Side-chain substitutions in a minibinder against a Pristionchus C-type lectin

The target was a C-type lectin from Pristionchus.

Target sequence: MRFFIVTSILVGLCGTAPAQPASTCGDFSTYTNPQSGKSTCYLIETSWASWNEAEADCVQRGGHLASIHDDNLNSFLRNAARDAGIYDSFHIGLTDARFGSGFAWSDDSVLNYSNFGPGIPNINYGHCMYLQIQNLPGLSSGLWFNEQCDDYNLPYVCTKN

Starting binder: DLKISIVEREGRRIRVLVHTTEEGDRYVAVMEPTSPKLVVVKIEPGEDEDEIVELALAIYLAL

All structures and binding changes here came from a prediction model and its scoring of the interface, with nothing measured at the bench.

The first mutant combined R13Q and R15Y in the binder's second strand, and it was predicted to bind worse than the starting design. R13 had formed a salt bridge with target E147, and R15 a hydrogen bond to target Y130. The substitutions removed both positive charges, which may have cost those polar contacts. The mutant could not be placed reliably on the target, and the two effects could not be separated.

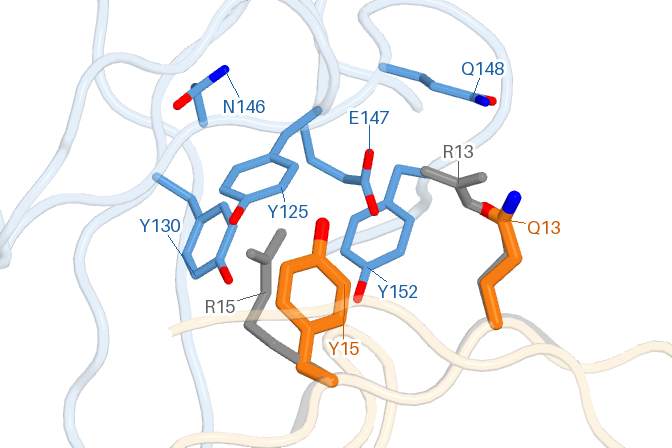
R13Q and R15Y laid onto the earlier pose near target Y130, E147 and Y152, with old side chains gray, new ones orange and target residues blue. These views use one predicted model apiece and draw its polar contacts as dashes; the discussion ignores those that don't recur across predictions.

Pairing R13L with P33V also decreased predicted affinity. Leucine could not replace the salt bridge to target E147, and valine removed a loop proline that had rested against target L154. Proline restricts the backbone, so a looser loop was another possible cost, but no dependable pose emerged to test either idea.

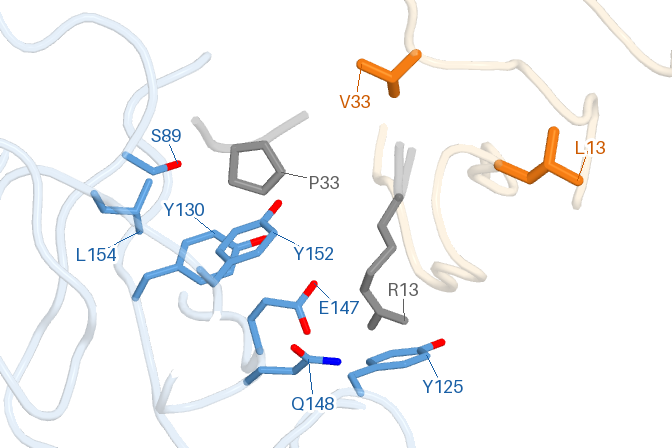
R13L and P33V laid onto the earlier pose, with target E147, Y152 and L154 among the residues drawn.

With I6F and Y27F, the score was essentially unchanged. In the first strand, I6 had only grazed target E147, whereas F6 packed against target Y152. In the third strand, F27 lay against target P137 just as the tyrosine had, suggesting that this contact did not need the hydroxyl. The new aromatic packing brought no net gain, and the starting design was kept.

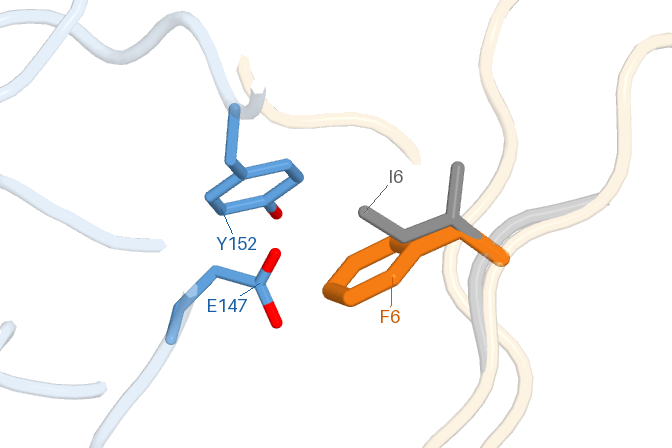
I6F beside target E147 and Y152, with the old binder laid onto the new pose.

The mutant carrying I6Y and R15I was inferior by the score. I6 had little contact to lose, but isoleucine at 15 could not reproduce the arginine's hydrogen bond to target Y130. That made R15I a plausible culprit, although the placement was too uncertain to rule out a poor fit of Y6.

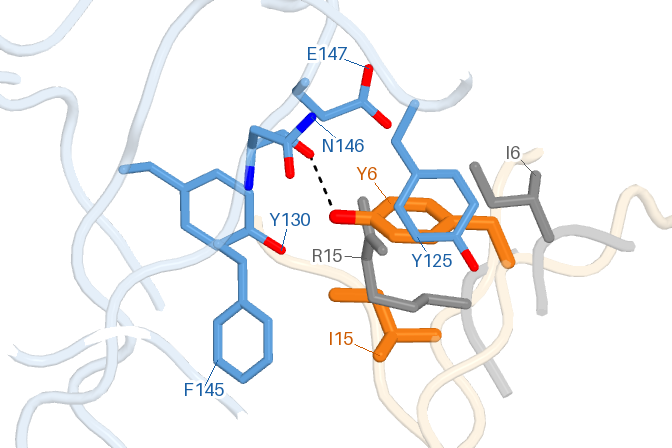
I6Y and R15I near target Y125, Y130, F145 and E147.

S35V, on its own, was expected to be a weaker binder. This loop serine had no consistent contact with the target, and the mutant gave no trustworthy pose, so the contacts did not explain the result. A branched valine may have suited the loop's shape less well.

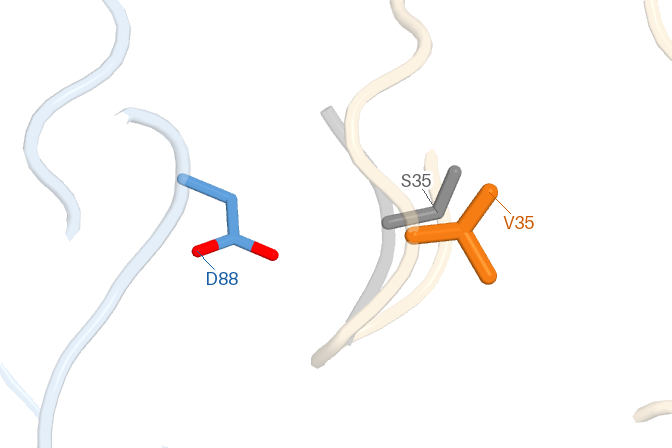
S35V laid onto the earlier pose near target D88.

H19Y, in the second strand, increased predicted affinity by a large margin. The histidine had hydrogen bonded to the backbone of target P137 and packed against G138 and L139. Tyrosine retained the hydrogen bond and packed against both L136 and L139. Its larger ring probably covered this hydrophobic target loop better while still satisfying the backbone. This mutant became the best design so far.

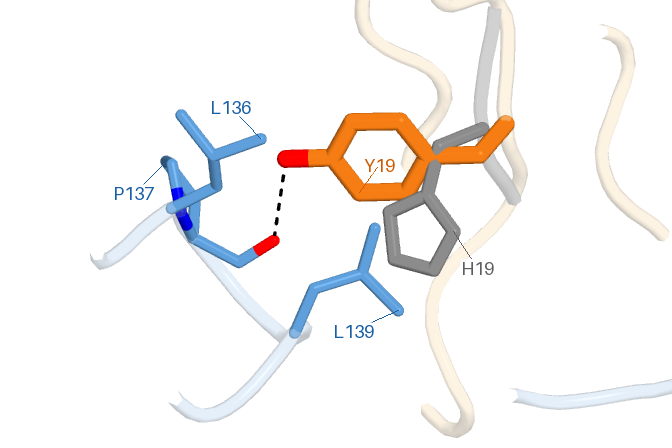
H19Y against target L136, P137 and L139, with the old binder laid onto the new pose.

Adding L2R in the first strand gave a design that was predicted to bind better. The leucine had only brushed target P118, while arginine lay against target Y125 and F145. Its long chain and flat charged end are well suited to aromatic surfaces. The pose also shifted: binder R15, E22 and P33 gained packing with target D88, P118 and P155, respectively, while I4 left target Y125 and R15 lost its hydrogen bond to Y130. The benefit may therefore have come partly from the new seating. L2R was carried forward.

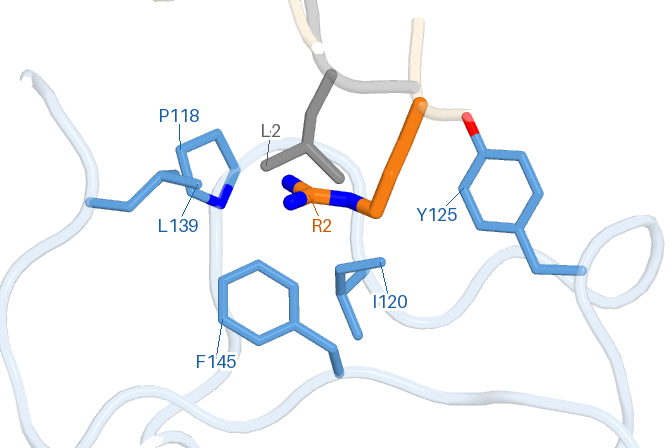
L2R among target P118, Y125, L139 and F145.

R15Q left predicted affinity about where it was. In the shifted pose, R15 had packed against target D88 and formed a salt bridge with it. Glutamine instead hydrogen bonded to target D88 and Y152 and packed against Y152, while binder I4 picked up target E147. A neutral polar side chain apparently could substitute for the charge here, but it offered no advantage and R15 stayed.

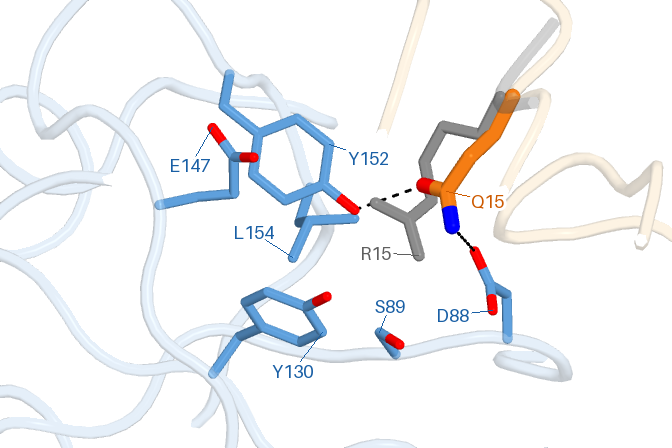
R15Q near target D88, Y130, E147 and Y152.

M31A together with E32W was likewise on a par with the best design so far. Shortening M31 in the third strand gave up most of its packing against target D88. In the adjoining loop, E32 had hardly reached D88, and tryptophan there packed against target W48. Binder I4 gained contact with target E147, and R15 lost its packing on D88. Gains and losses may have cancelled, and neither substitution was kept.

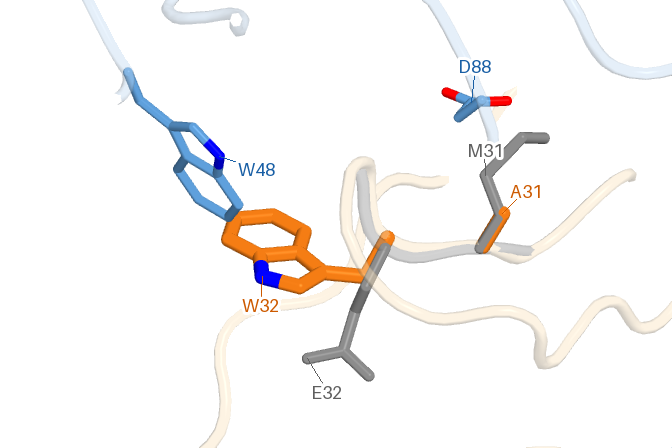
M31A and E32W near target W48 and D88, with the old binder laid onto the new pose.

Predicted affinity decreased sharply with D1E and Y19L. The backbone of D1, at the binder's N-terminus, had hydrogen bonded to target Y125, which E1 scarcely touched. Y19 had covered target L136, P137 and L139 and bonded to the P137 backbone, but leucine retained only the packing on L136. Binder T21 and M31 gained contacts with that loop, and E22 lost target P118. Losing the tyrosine seemed the likelier cause, though D1E could have contributed.

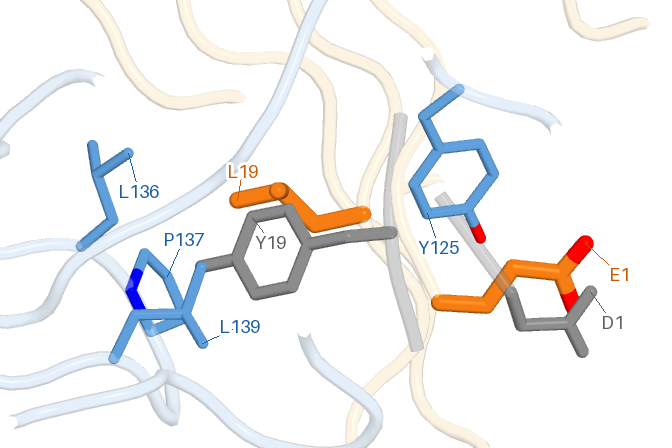
D1E and Y19L with target Y125, L136, P137 and L139.

The mutant with E32Q and I59E was superior by the score and became the best design so far. Q32 made only glancing contact with target W48 and D88, and position 59, in the binder's helix, had no stable target contact before or after. The contacts thus offered little explanation. Removing a negative charge near D88 might have eased repulsion, but neither substitution was tested alone.

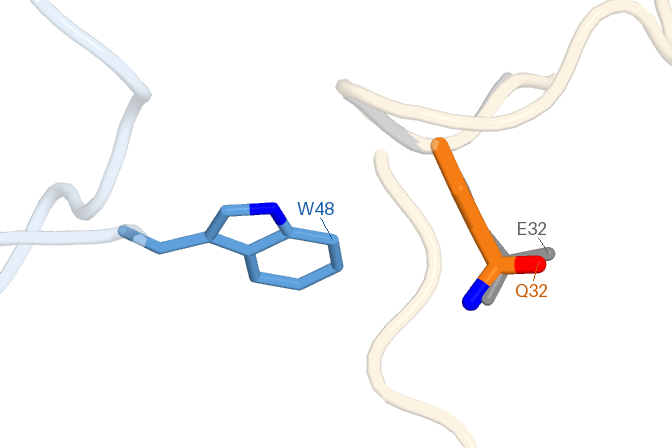
E32Q near target W48.

R2W with Y19V was expected to be a much weaker binder. By then R2 was hydrogen bonding to target Y130 as well as packing against Y125 and F145, and tryptophan offered a quite different shape and no charge. Valine lacked both the reach and the polar group of Y19. With both sites altered, the model found no convincing pose.

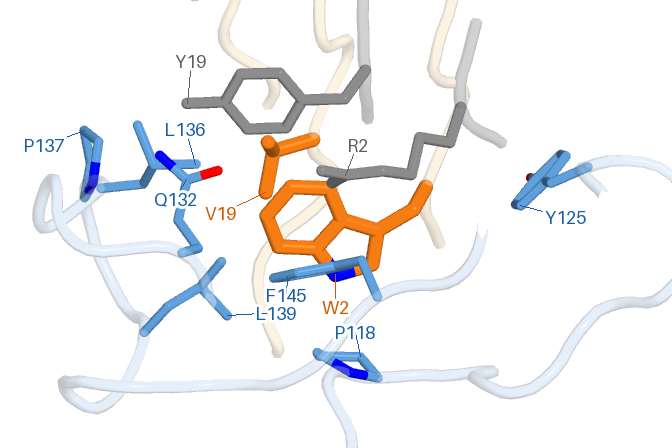
R2W and Y19V with target Y125, F145, L136, P137 and L139.

Y19Q combined with P36M was predicted to bind far worse. Glutamine preserved the hydrogen bond to the target P137 backbone and the packing on L139, but no longer packed against L136 or P137. In the binder's loop, M36 contacted target Y87 as the proline had. Binder M31 gained target L136, while R2 lost its packing on Y125, and I6 and R15 lost theirs on Y152. Thinner coverage of the hydrophobic loop was a reasonable explanation, with a cost from P36M also possible.

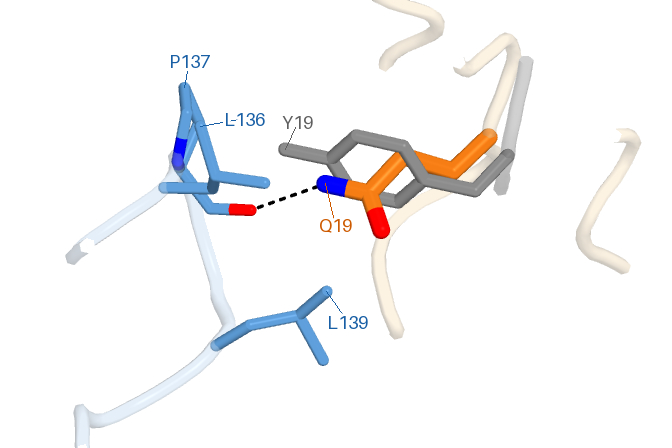
Y19Q beside target L136, P137 and L139.

Y19S alone caused a large decrease in predicted affinity. Serine still hydrogen bonded to the target P137 backbone, but the packing on L136, P137 and L139 disappeared. Binder R2 traded its bond to target Y130 for contact with L139 and a bond to the N146 backbone, and R13 reached target W48. As a single substitution, this was the clearest sign that the hydrogen bond was insufficient without the ring's packing.

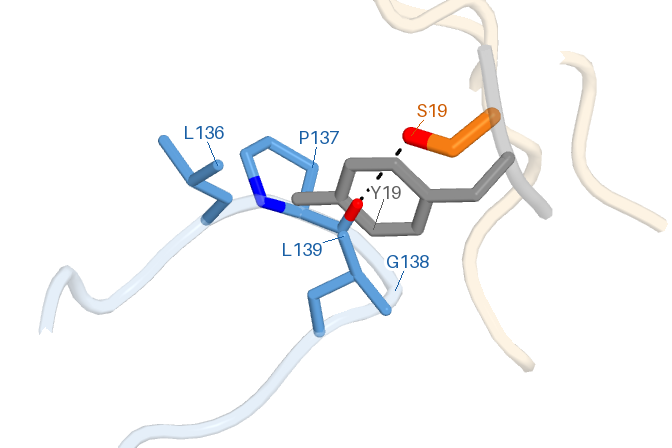
Y19S beside target L136, P137, G138 and L139.

The combination of Y19L and E22M was markedly inferior by the score. This time leucine packed against target L136, P137 and L139, though it could not make the hydrogen bond. M22 lost the contact that the loop glutamate had made with target P118. Binder R2 switched its bond from target Y130 to the N146 backbone, I6 left Y152 and T34 lost its packing on W48, while I4 and T21 gained E147 and P137. Hydrophobic contact alone appeared insufficient at 19, although E22M confounded the comparison.

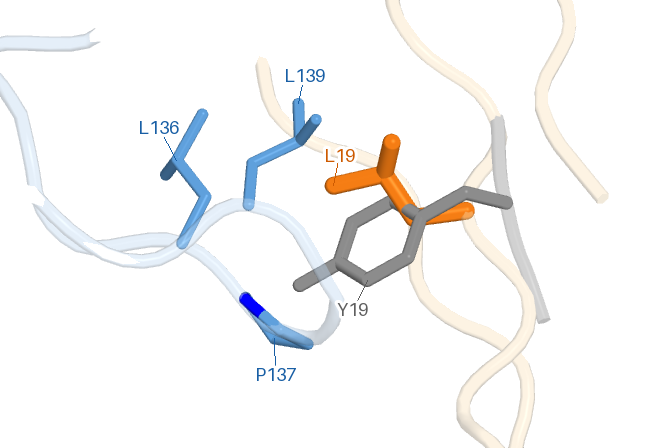
Y19L against target L136, P137 and L139, with the old binder laid onto the new pose.

R12Q with M31S increased predicted affinity, and both were kept. Position 12, in the second strand, had no lasting target contact in either form. M31 had packed against target D88 and Q134, whereas serine hydrogen bonded to both. Binder I4 also gained target E147, and L38 lost Q134. A small hydroxyl plausibly suited these polar neighbors better than methionine did, but an indirect contribution from R12Q could not be excluded.

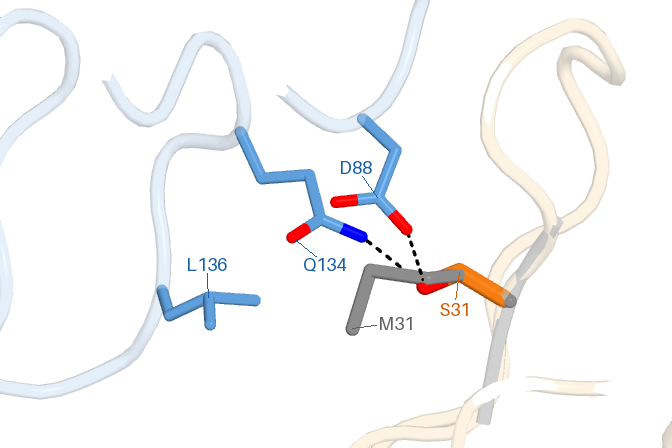
M31S near target D88, Q134 and L136.

That mutant was the best design overall and was predicted to bind far better than the start. It carried L2R, R12Q, H19Y, M31S, E32Q and I59E.

Final binder: DRKISIVEREGQRIRVLVYTTEEGDRYVAVSQPTSPKLVVVKIEPGEDEDEIVELALAEYLAL

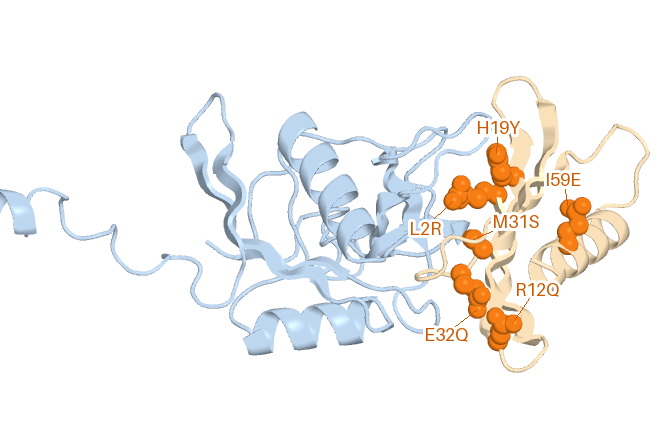
The whole final complex, with the target pale blue, the binder pale orange and side chains that differed from the start shown as orange spheres.

The predictions favored, above all, tyrosine at binder position 19, combining broad packing on target L136, P137 and L139 with a hydrogen bond to the P137 backbone. Binder Y27, A29, L38 and V40 supplied further hydrophobic contact with that loop. Arginine was favored at 2, against target Y125 and F145 and bonded to Y130, with I4 and I6 packing nearby on Y152. The polar patch around target D88 and Q134 appeared to suit hydrogen-bonding side chains: arginine or glutamine at 15, and probably serine at 31. The binder's P33, T34 and P36 completed the interface around target W48, Y87, L154 and P155.

The predictions argued most strongly against replacing Y19 with a small, purely aliphatic or flexible polar residue. They also disfavored valine at 35. Replacing R13, putting tyrosine or isoleucine at 15, or putting tryptophan at 2 looked risky too, though those were only tried alongside other substitutions.